# Changing an antibody Fv against an Enterobacteriaceae prophage protein

The target is a prophage protein from Enterobacteriaceae: MNENEQVQPEEIHEAIGLAATYLMNSRLPIKADNLVMVLRAQEVMATCSRQRSVLEATRQYLIQRRKKPL

The starting Fv, numbered sequentially along each chain: VH: QITLKESGPTLVKPTQTLTLTCTFSGFSLSTLVIEVSWIRQPPGKALEWLASILISDVKTYNPSLKSRLTVTKDTSKNQVVLTMTNMDPVDTATYYCARSEFTILAYWGQGTLVTVSS VL: DIQMTQSPSSLSTSVGDRVTITCRASQDIIEFLAWYQQKPGKAPKLLIYDADTLESGVASRFSGSGSGTDFTFTISSLQPEDVATYFCQQEKSLSYTFGQGTKLEIK

This is the structural model for those sequences.
């Protein structure tokens, strides 16, 4: 288990970048709802608890931002 | 206009395998990042999530039913298919397919009632 | 799994009354909660997401509030067309879990 419960901003930014890279390579639009869908799929596939925690936090970060203008 | 429609048998005998198809119009499975989910509702009871198919053909299942469920996608027919094995009368329910946006089930099919009895 | 518990299970009230339905999560779900309306024989219809954000085209008499584990759905002035079952759904986890529903009727 990953005992570090606090996900760092750098980890969130990296996860967003990786999801955006997936979309770019797949020729799909880079926008918040597509990023969330990629992150959900990555979260399902995650093999360790730290990776899953980072992906969950990143997905939740993007979902919360749909309430605020960017 | 975005629509989803469930099709398949309405009567199934115990132990048989149920196959349901969700057909989409107004969008294409091949060109969009979408998640499709199957949800059922026994008469007078709560909704129960069964399975979802996500981007890159990633699949996730309700853990209590996982051994009985398979979800697949046919992009050429714009369809998602649910298979549920070893049907029992307790599985009698209305079965829905739905498309999620931001993990919210924004678009639902009309539902199809499947009755499991001898 | 995150369990969702609604109260009341049924409610009968008059046109024009204020209706309040509550939903409690078994663990902290932040603001990740949606509310649905389901009329007999029909699929659910999304009314509210992110606890308090109205879906496009939904009447302003519907509202939601709350965070953490306790959430409230309100109809400010009940209309005849609001007869339905209402239920919540948590948006936090990879699984979808739903409240058992509140059946709303008019006296």
């Amino acid at each position: 288990m990953n005992e570090n419960e606090q996900v760092q901003p750098e980890e969130i930014h990296e996860a967003i970048g990786l999801a955006a890279t997936y979309l770019m390579n797949s020729r799909l639009p880079i926008k918040a709802d597509n990023l969330v869908m990629v992150l959900r799929a990555q979260e399902v596939m995650a093999t360790c608890s730290r990776q899953r925690s980072v992906l969950e936090a990143t997905r939740q970060y993007l979902i919360q931002r749909r309430k605020k203008p960017l | 206009q975005i629509t989803l429609k469930e099709s398949g048998p309405t009567l199934v005998k115990p132990t048989q395998t149920l196959t349901l198809t969700c057909t989409f119009s107004g969008f294409s499975l091949s060109t969009l990042v979408i998640e499709v989910s199957w949800i059922r509702q026994p008469p007078g009871k709560a909704l129960e999530w069964l399975a979802s198919i996500l981007i890159s053909d990633v699949k996730t299942y309700n853990p209590s039913l996982k051994s009985r469920l398979t979800v697949t996608k046919d992009t050429s027919k714009n369809q998602v298919v649910l298979t549920m094995t070893n049907m029992d009368p307790v599985d009698t329910a209305t079965y829905y397919c739905a498309r999620s946006e931001f993990t919210i089930l924004a678009y639902w099919g009309q539902g199809t009632l499947v009755t499991v009895s001898s | 799994d995150i369990q969702m518990t609604q109260s009341p299970s049924s409610l009968s009230t008059s046109v024009g009354d204020r209706v309040t339905i509550t939903c409690r999560a078994s663990q902290d779900i932040i603001e990740f909660l949606a509310w649905y309306q389901q009329k007999p024989g029909k699929a659910p219809k999304l009314l509210i997401y992110d606890a308090d954000t109205l879906e496009s085209g939904v009447a302003s008499r519907f509202s939601g509030s709350g965070s953490g584990t306790d959430f409230t759905f309100t109809i400010s002035s009940l209309q005849p067309e609001d007869v339905a079952t209402y239920f919540c759904q948590q948006e936090k986890s990879l699984s979808y879990t739903f409240g058992q529903g509140t059946k709303l009727e008019i006296k």

Every structure and binding outcome described here is a computed prediction, not a measurement.

## Heavy-chain I55M and light-chain L94R

In the starting design, our first reference, heavy-chain Ile55 rests against target Tyr22 and Val38, and light-chain Leu94 against target Glu43 and Val44. The variant carrying both changes is predicted to bind far worse than the reference. It cannot be placed confidently on the target, so no contacts are available to explain why.

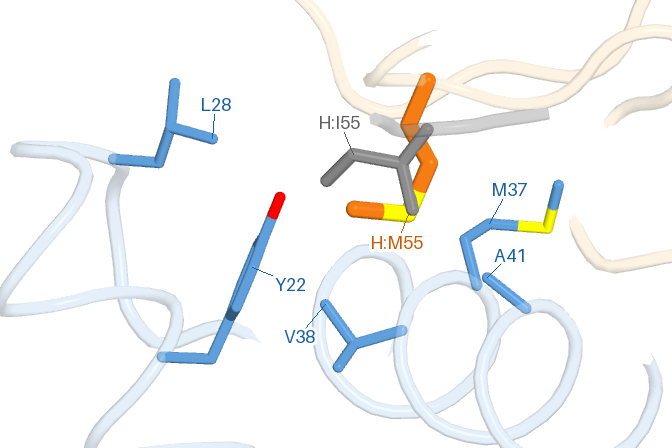
Heavy-chain I55M near target Tyr22 and Val38, with the old side chain gray, the new one orange and target residues blue. Throughout, dashed lines are the polar contacts of just the one model drawn; only those that persist from model to model count as bonds in the text.

## Heavy-chain F102W and light-chain K92F

Heavy-chain Phe102 lies against target Ala32, Asp33, Val36 and Arg66, while light-chain Lys92 makes a backbone hydrogen bond to target Arg59. The prediction for this pair is essentially unaltered binding. The tryptophan adds target Ile63 and the phenylalanine adds target Gln60, but the extra contact brings no clear benefit, and neither change is kept.

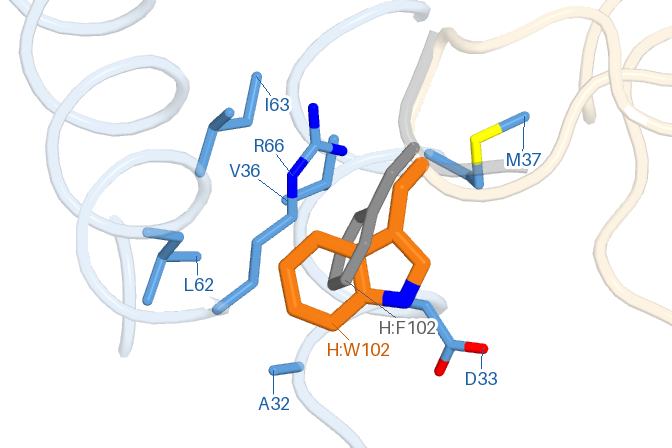
Heavy-chain F102W among target Asp33, Val36, Ile63 and Arg66.

## Heavy-chain F102D and light-chain Y49Q

Heavy-chain Phe102, on that same patch, now becomes aspartate, and light-chain Tyr49, a framework residue grazing target Arg66, becomes glutamine. Together they leave predicted affinity about the same, and the reference stands. The aspartate forms a salt bridge with target Arg66, which may offset the lost ring and the like charge of nearby target Asp33.

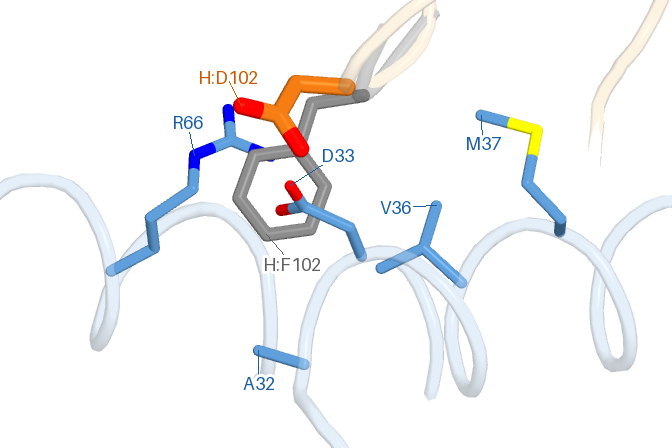
Heavy-chain F102D with target Asp33 and Arg66.

## Heavy-chain L54I and light-chain Y96D

Heavy-chain Leu54 contacts target Arg40 and Ala41, and light-chain Tyr96 just reaches that arginine. With these changes, the modelled complex weakens. Isoleucine keeps the leucine's partners, while the aspartate finds no lasting contact. Losing the tyrosine ring may be the cost, though isoleucine's different branching could also matter.

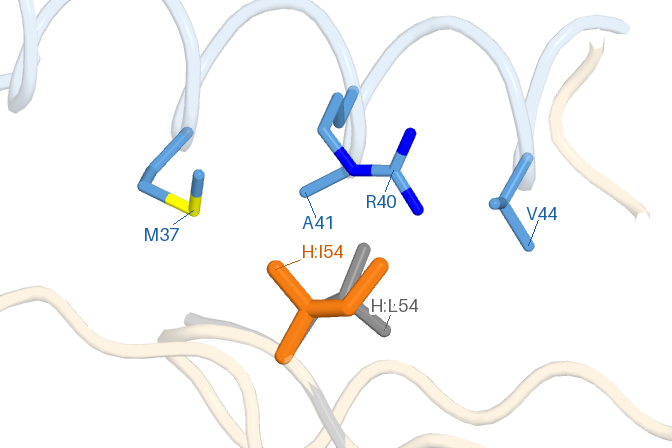
Heavy-chain L54I beside target Arg40 and Ala41.

## Heavy-chain V33Y and V58I

Heavy-chain Val33 touches target Leu28, Asn34 and Met37, and heavy-chain Val58 touches target Ala41, Val44 and Met45. This variant underperforms the reference in predicted binding. Both larger residues keep those partners, and the tyrosine adds target Pro29, so the contacts do not explain the decline.

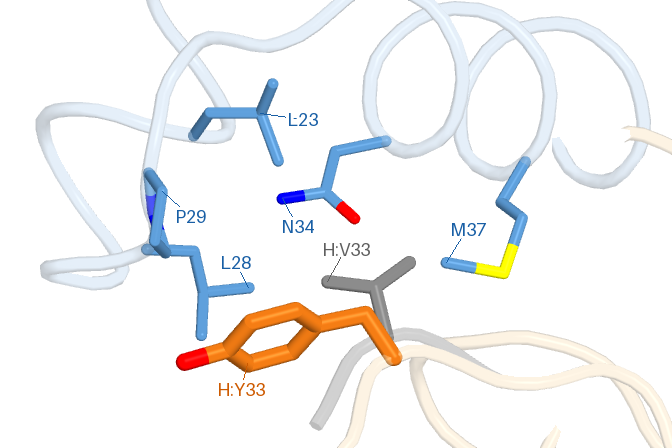
Heavy-chain V33Y near target Leu28, Pro29, Asn34 and Met37.

## Heavy-chain L54V and light-chain K92G

These changes shorten heavy-chain Leu54, over target Arg40 and Ala41, and remove the side chain of light-chain Lys92, beside target Arg59. The computed result is impaired binding. Glycine preserves the backbone hydrogen bond, but valine loses steady contact and neighbouring heavy-chain Ile55 leaves target Tyr22. Valine may simply be too short here.

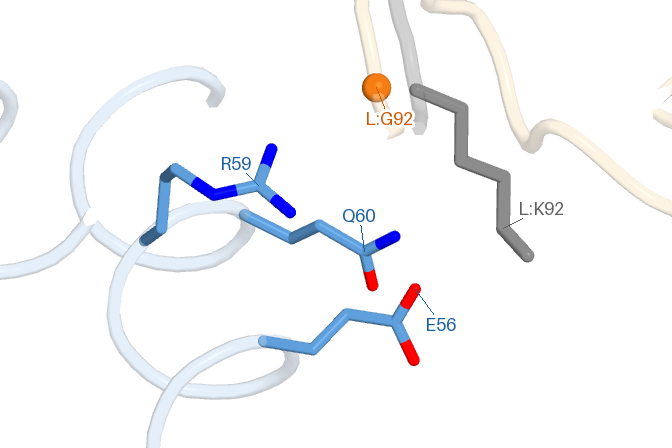
Light-chain K92G with target Glu56, Arg59 and Gln60.

## Light-chain F32E and L94D

Light-chain Phe32 covers target Gln60, Ile63 and Gln64, and light-chain Leu94 meets target Glu43 and Val44. Making both acidic lowers predicted affinity. The glutamate bonds with target Arg59 and Gln60 but sits near the negative target Glu56, and the aspartate only skims the surface. The new polar contacts apparently fail to repay the lost packing.

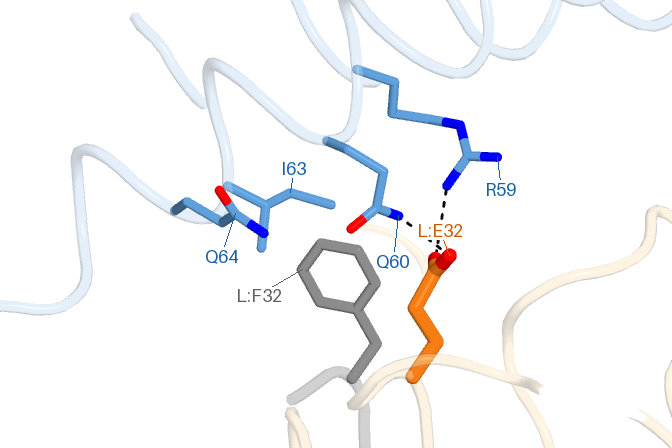
Light-chain F32E beside target Arg59, Gln60, Ile63 and Gln64.

## Heavy-chain S56T and light-chain S93Y

Heavy-chain Ser56 hydrogen-bonds to target Tyr22, while light-chain Ser93 brushes target Arg40 and Arg59. Owing to these changes, the complex is predicted to weaken. Threonine trades the hydrogen bond for simple packing, and the new tyrosine makes only glancing contact, so the added bulk seems to buy little.

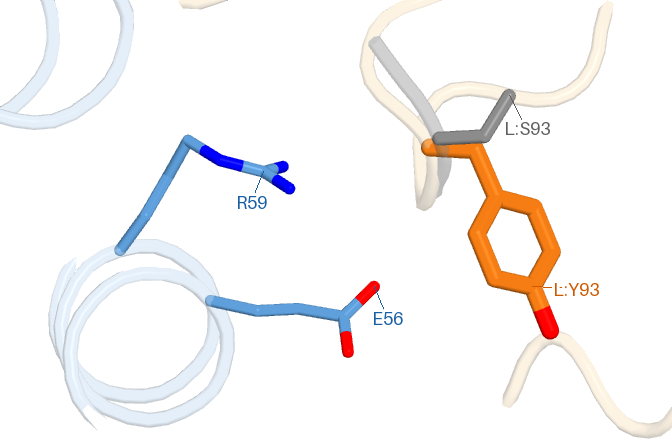
Light-chain S93Y near target Glu56 and Arg59.

## Light-chain F32Y and L94D

Light-chain Phe32, on target Gln60, Ile63 and Gln64, stays aromatic this time, while aspartate again replaces light-chain Leu94 by target Glu43 and Val44. The variant falls short of the reference in predicted binding. Tyrosine retains target Gln60 and Ile63, but the aspartate again hardly engages. Suspicion falls on L94D, which puts an acid where leucine touched a glutamate, although it is never tested alone.

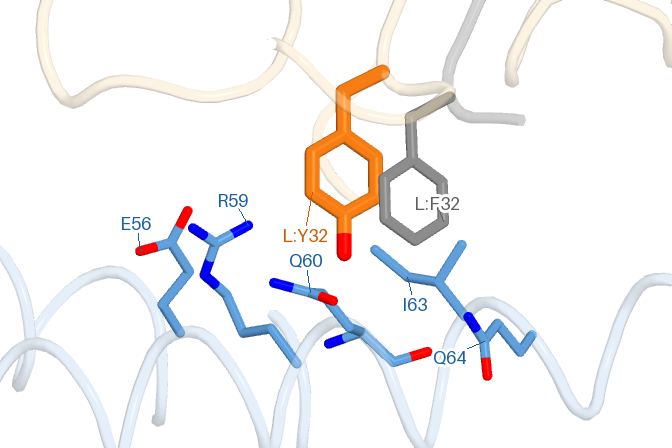
Light-chain F32Y with target Gln60, Ile63 and Gln64.

## Heavy-chain E101H and T103D

In CDR-H3, heavy-chain Glu101 grazes target Met37 and Arg66, and heavy-chain Thr103 grazes target Val36, Met37, Arg40 and Ile63. The prediction is improved binding, and this variant becomes the reference.

Histidine hydrogen-bonds to target Asp33, while aspartate touches target Ile63 and forms a salt bridge with target Arg66. Light-chain Tyr96 also gains a hydrogen bond to target Arg40. Moving the negative charge along the loop plausibly gives a better match to the target's charges.

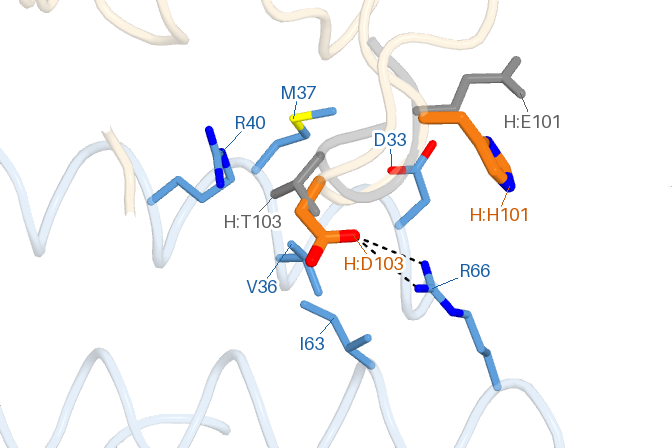
Heavy-chain E101H and T103D with target Asp33, Ile63 and Arg66.

## Heavy-chain L54F and F102W

Heavy-chain Leu54 sits on target Arg40 and Ala41, and heavy-chain Phe102 on target Ala32, Asp33, Val36 and Arg66. Enlarging both raises predicted affinity, and both changes carry forward.

Phenylalanine keeps the leucine's partners and tryptophan extends to target Ile63, although heavy-chain Ile55 loses its packing. Broader rings may cover these helices better. F102W brings no gain in its earlier pairing, so the benefit could come from L54F or from the altered CDR-H3 surroundings.

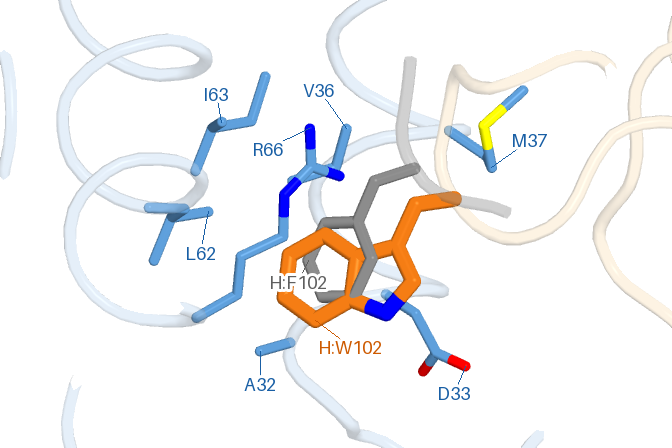
Heavy-chain F102W against target Ala32, Val36, Ile63 and Arg66.

## Heavy-chain I55V and T60G

Heavy-chain Ile55 has no stable target contact in this reference, and heavy-chain Thr60 leans on target Val44. With both trimmed, the modelled complex weakens. The new valine remains disengaged and glycine scarcely reaches target Val44. Lost packing or a floppier backbone could be responsible.

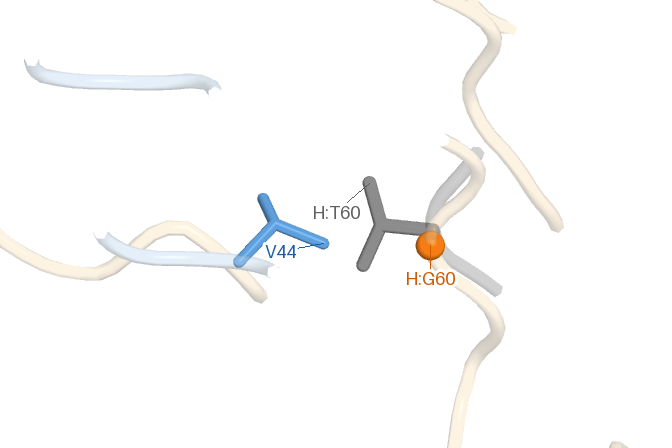
Heavy-chain T60G beside target Val44.

## Heavy-chain D103L and light-chain Y96N

Heavy-chain Asp103 now touches target Val36 and forms salt bridges with target Arg59 and Arg66, while light-chain Tyr96 lies against target Arg40 and hydrogen-bonds to it. This variant is predicted to trail the reference by a wide margin. Leucine packs broadly, including on target Val36, Met37 and Ile63, but cannot pair with a charge, and asparagine nearly loses contact. Depriving the target's arginines of polar partners probably outweighs the added packing.

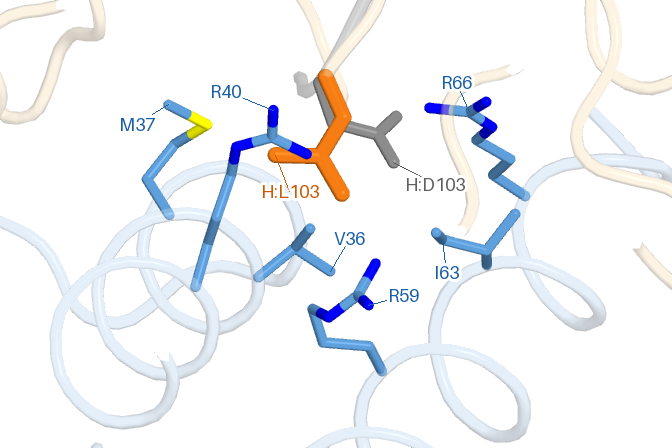
Heavy-chain D103L among target Val36, Arg40, Arg59 and Arg66.

## Heavy-chain S100V and I104E

Heavy-chain Ser100 only brushes target Met37, and heavy-chain Ile104 rests against target Arg66. The computed outcome is improved binding, making this the new reference.

Valine settles on the methionine, and glutamate takes over the salt bridge to target Arg66 from heavy-chain Asp103. Each change suits its neighbour, one hydrophobic and one charged, so either or both may contribute.

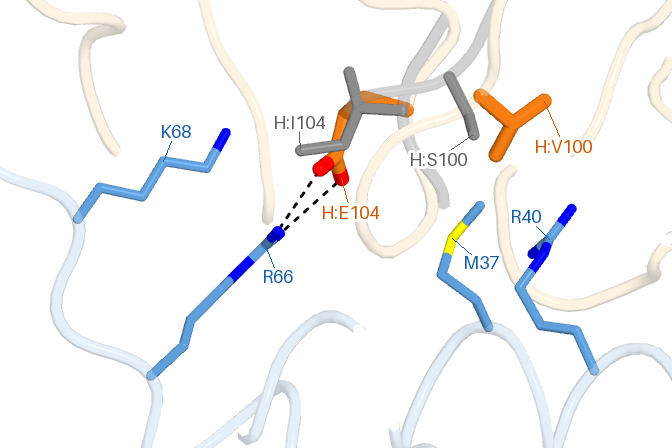
Heavy-chain S100V and I104E with target Met37 and Arg66.

## Heavy-chain L32W and W102S

Heavy-chain Leu32 skims target Leu28, while heavy-chain Trp102 spans target Ala32, Asp33, Val36, Ile63 and Arg66. These changes sharply lower predicted affinity. The new tryptophan stays peripheral. Serine hydrogen-bonds to target Asp33 and Arg66, but the ring's packing disappears and heavy-chain His101 loses its hold on target Asp33. Those losses are the likely cause. Aspartate, tolerated here earlier, has a salt bridge to offer in compensation.

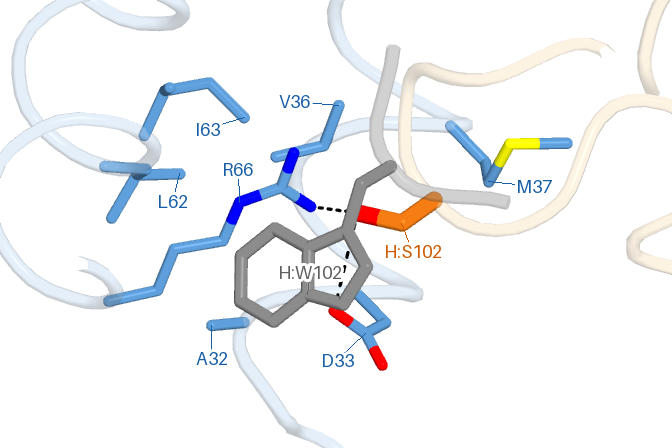
Heavy-chain W102S near target Asp33, Val36, Ile63 and Arg66.

## Heavy-chain S56G and T60Y

Heavy-chain Ser56 by now only grazes target Tyr22, Ala41 and Met45, and heavy-chain Thr60 still meets target Val44. Owing to these changes, the predicted complex strengthens, and both are kept.

Tyrosine holds the contact with target Val44, while heavy-chain Ile55 and Val58 regain target Val38 and Ala41, respectively. Glycine may let CDR-H2 settle closer, and the ring may cover the target valine more fully.

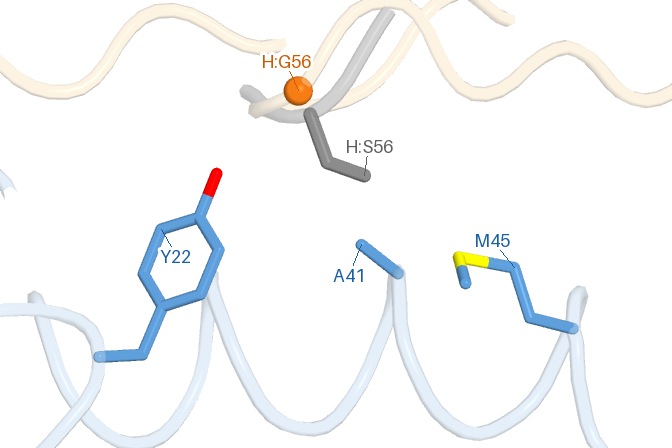
Heavy-chain S56G with target Tyr22, Ala41 and Met45.

## The final design and what the target wants

That variant is the overall best, with a confidently modelled interface and far better predicted binding than the start. It carries heavy-chain L54F, S56G, T60Y, S100V, E101H, F102W, T103D and I104E, with the light chain unchanged.

Its sequence: VH: QITLKESGPTLVKPTQTLTLTCTFSGFSLSTLVIEVSWIRQPPGKALEWLASIFIGDVKYYNPSLKSRLTVTKDTSKNQVVLTMTNMDPVDTATYYCARVHWDELAYWGQGTLVTVSS VL: DIQMTQSPSSLSTSVGDRVTITCRASQDIIEFLAWYQQKPGKAPKLLIYDADTLESGVASRFSGSGSGTDFTFTISSLQPEDVATYFCQQEKSLSYTFGQGTKLEIK

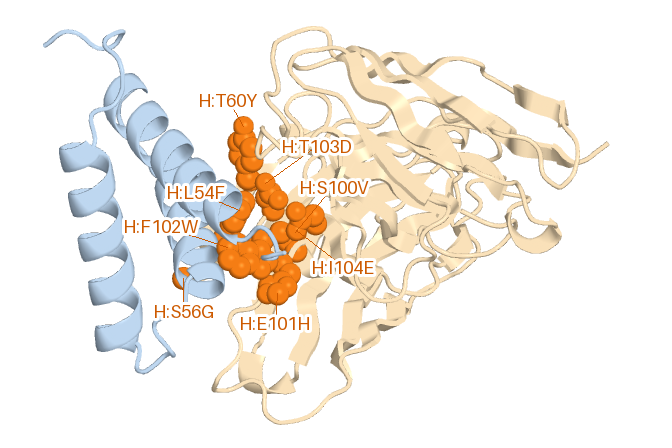
The final complex, with the target pale blue, the binder pale orange and side chains that differ from the start as orange spheres.

The predictions favor a CDR-H3 that combines matched charges with packing. Acids at heavy-chain 103 and 104 join light-chain Asp50 around target Arg66. Heavy-chain His101 hydrogen-bonds to target Asp33, heavy-chain Val100 covers target Met37, and a large ring at heavy-chain 102 reaches from target Ala32 to Ile63.

Along the target helix from Val38 to Met45, they favor hydrophobic and aromatic side chains: heavy-chain Phe54, Ile55, Val58 and Tyr60, with glycine at 56. Target Arg40 takes polar partners in heavy-chain Glu35 and light-chain Tyr96, while light-chain Phe32 and Leu94 supply further packing.

The predictions disfavor acids at light-chain 32, 94 and 96, smaller residues at heavy-chain 54 and 60, serine at heavy-chain 102, leucine at heavy-chain 103, and heavy-chain I55M combined with light-chain L94R. Because every variant changes a pair of residues, each single-position preference remains an inference.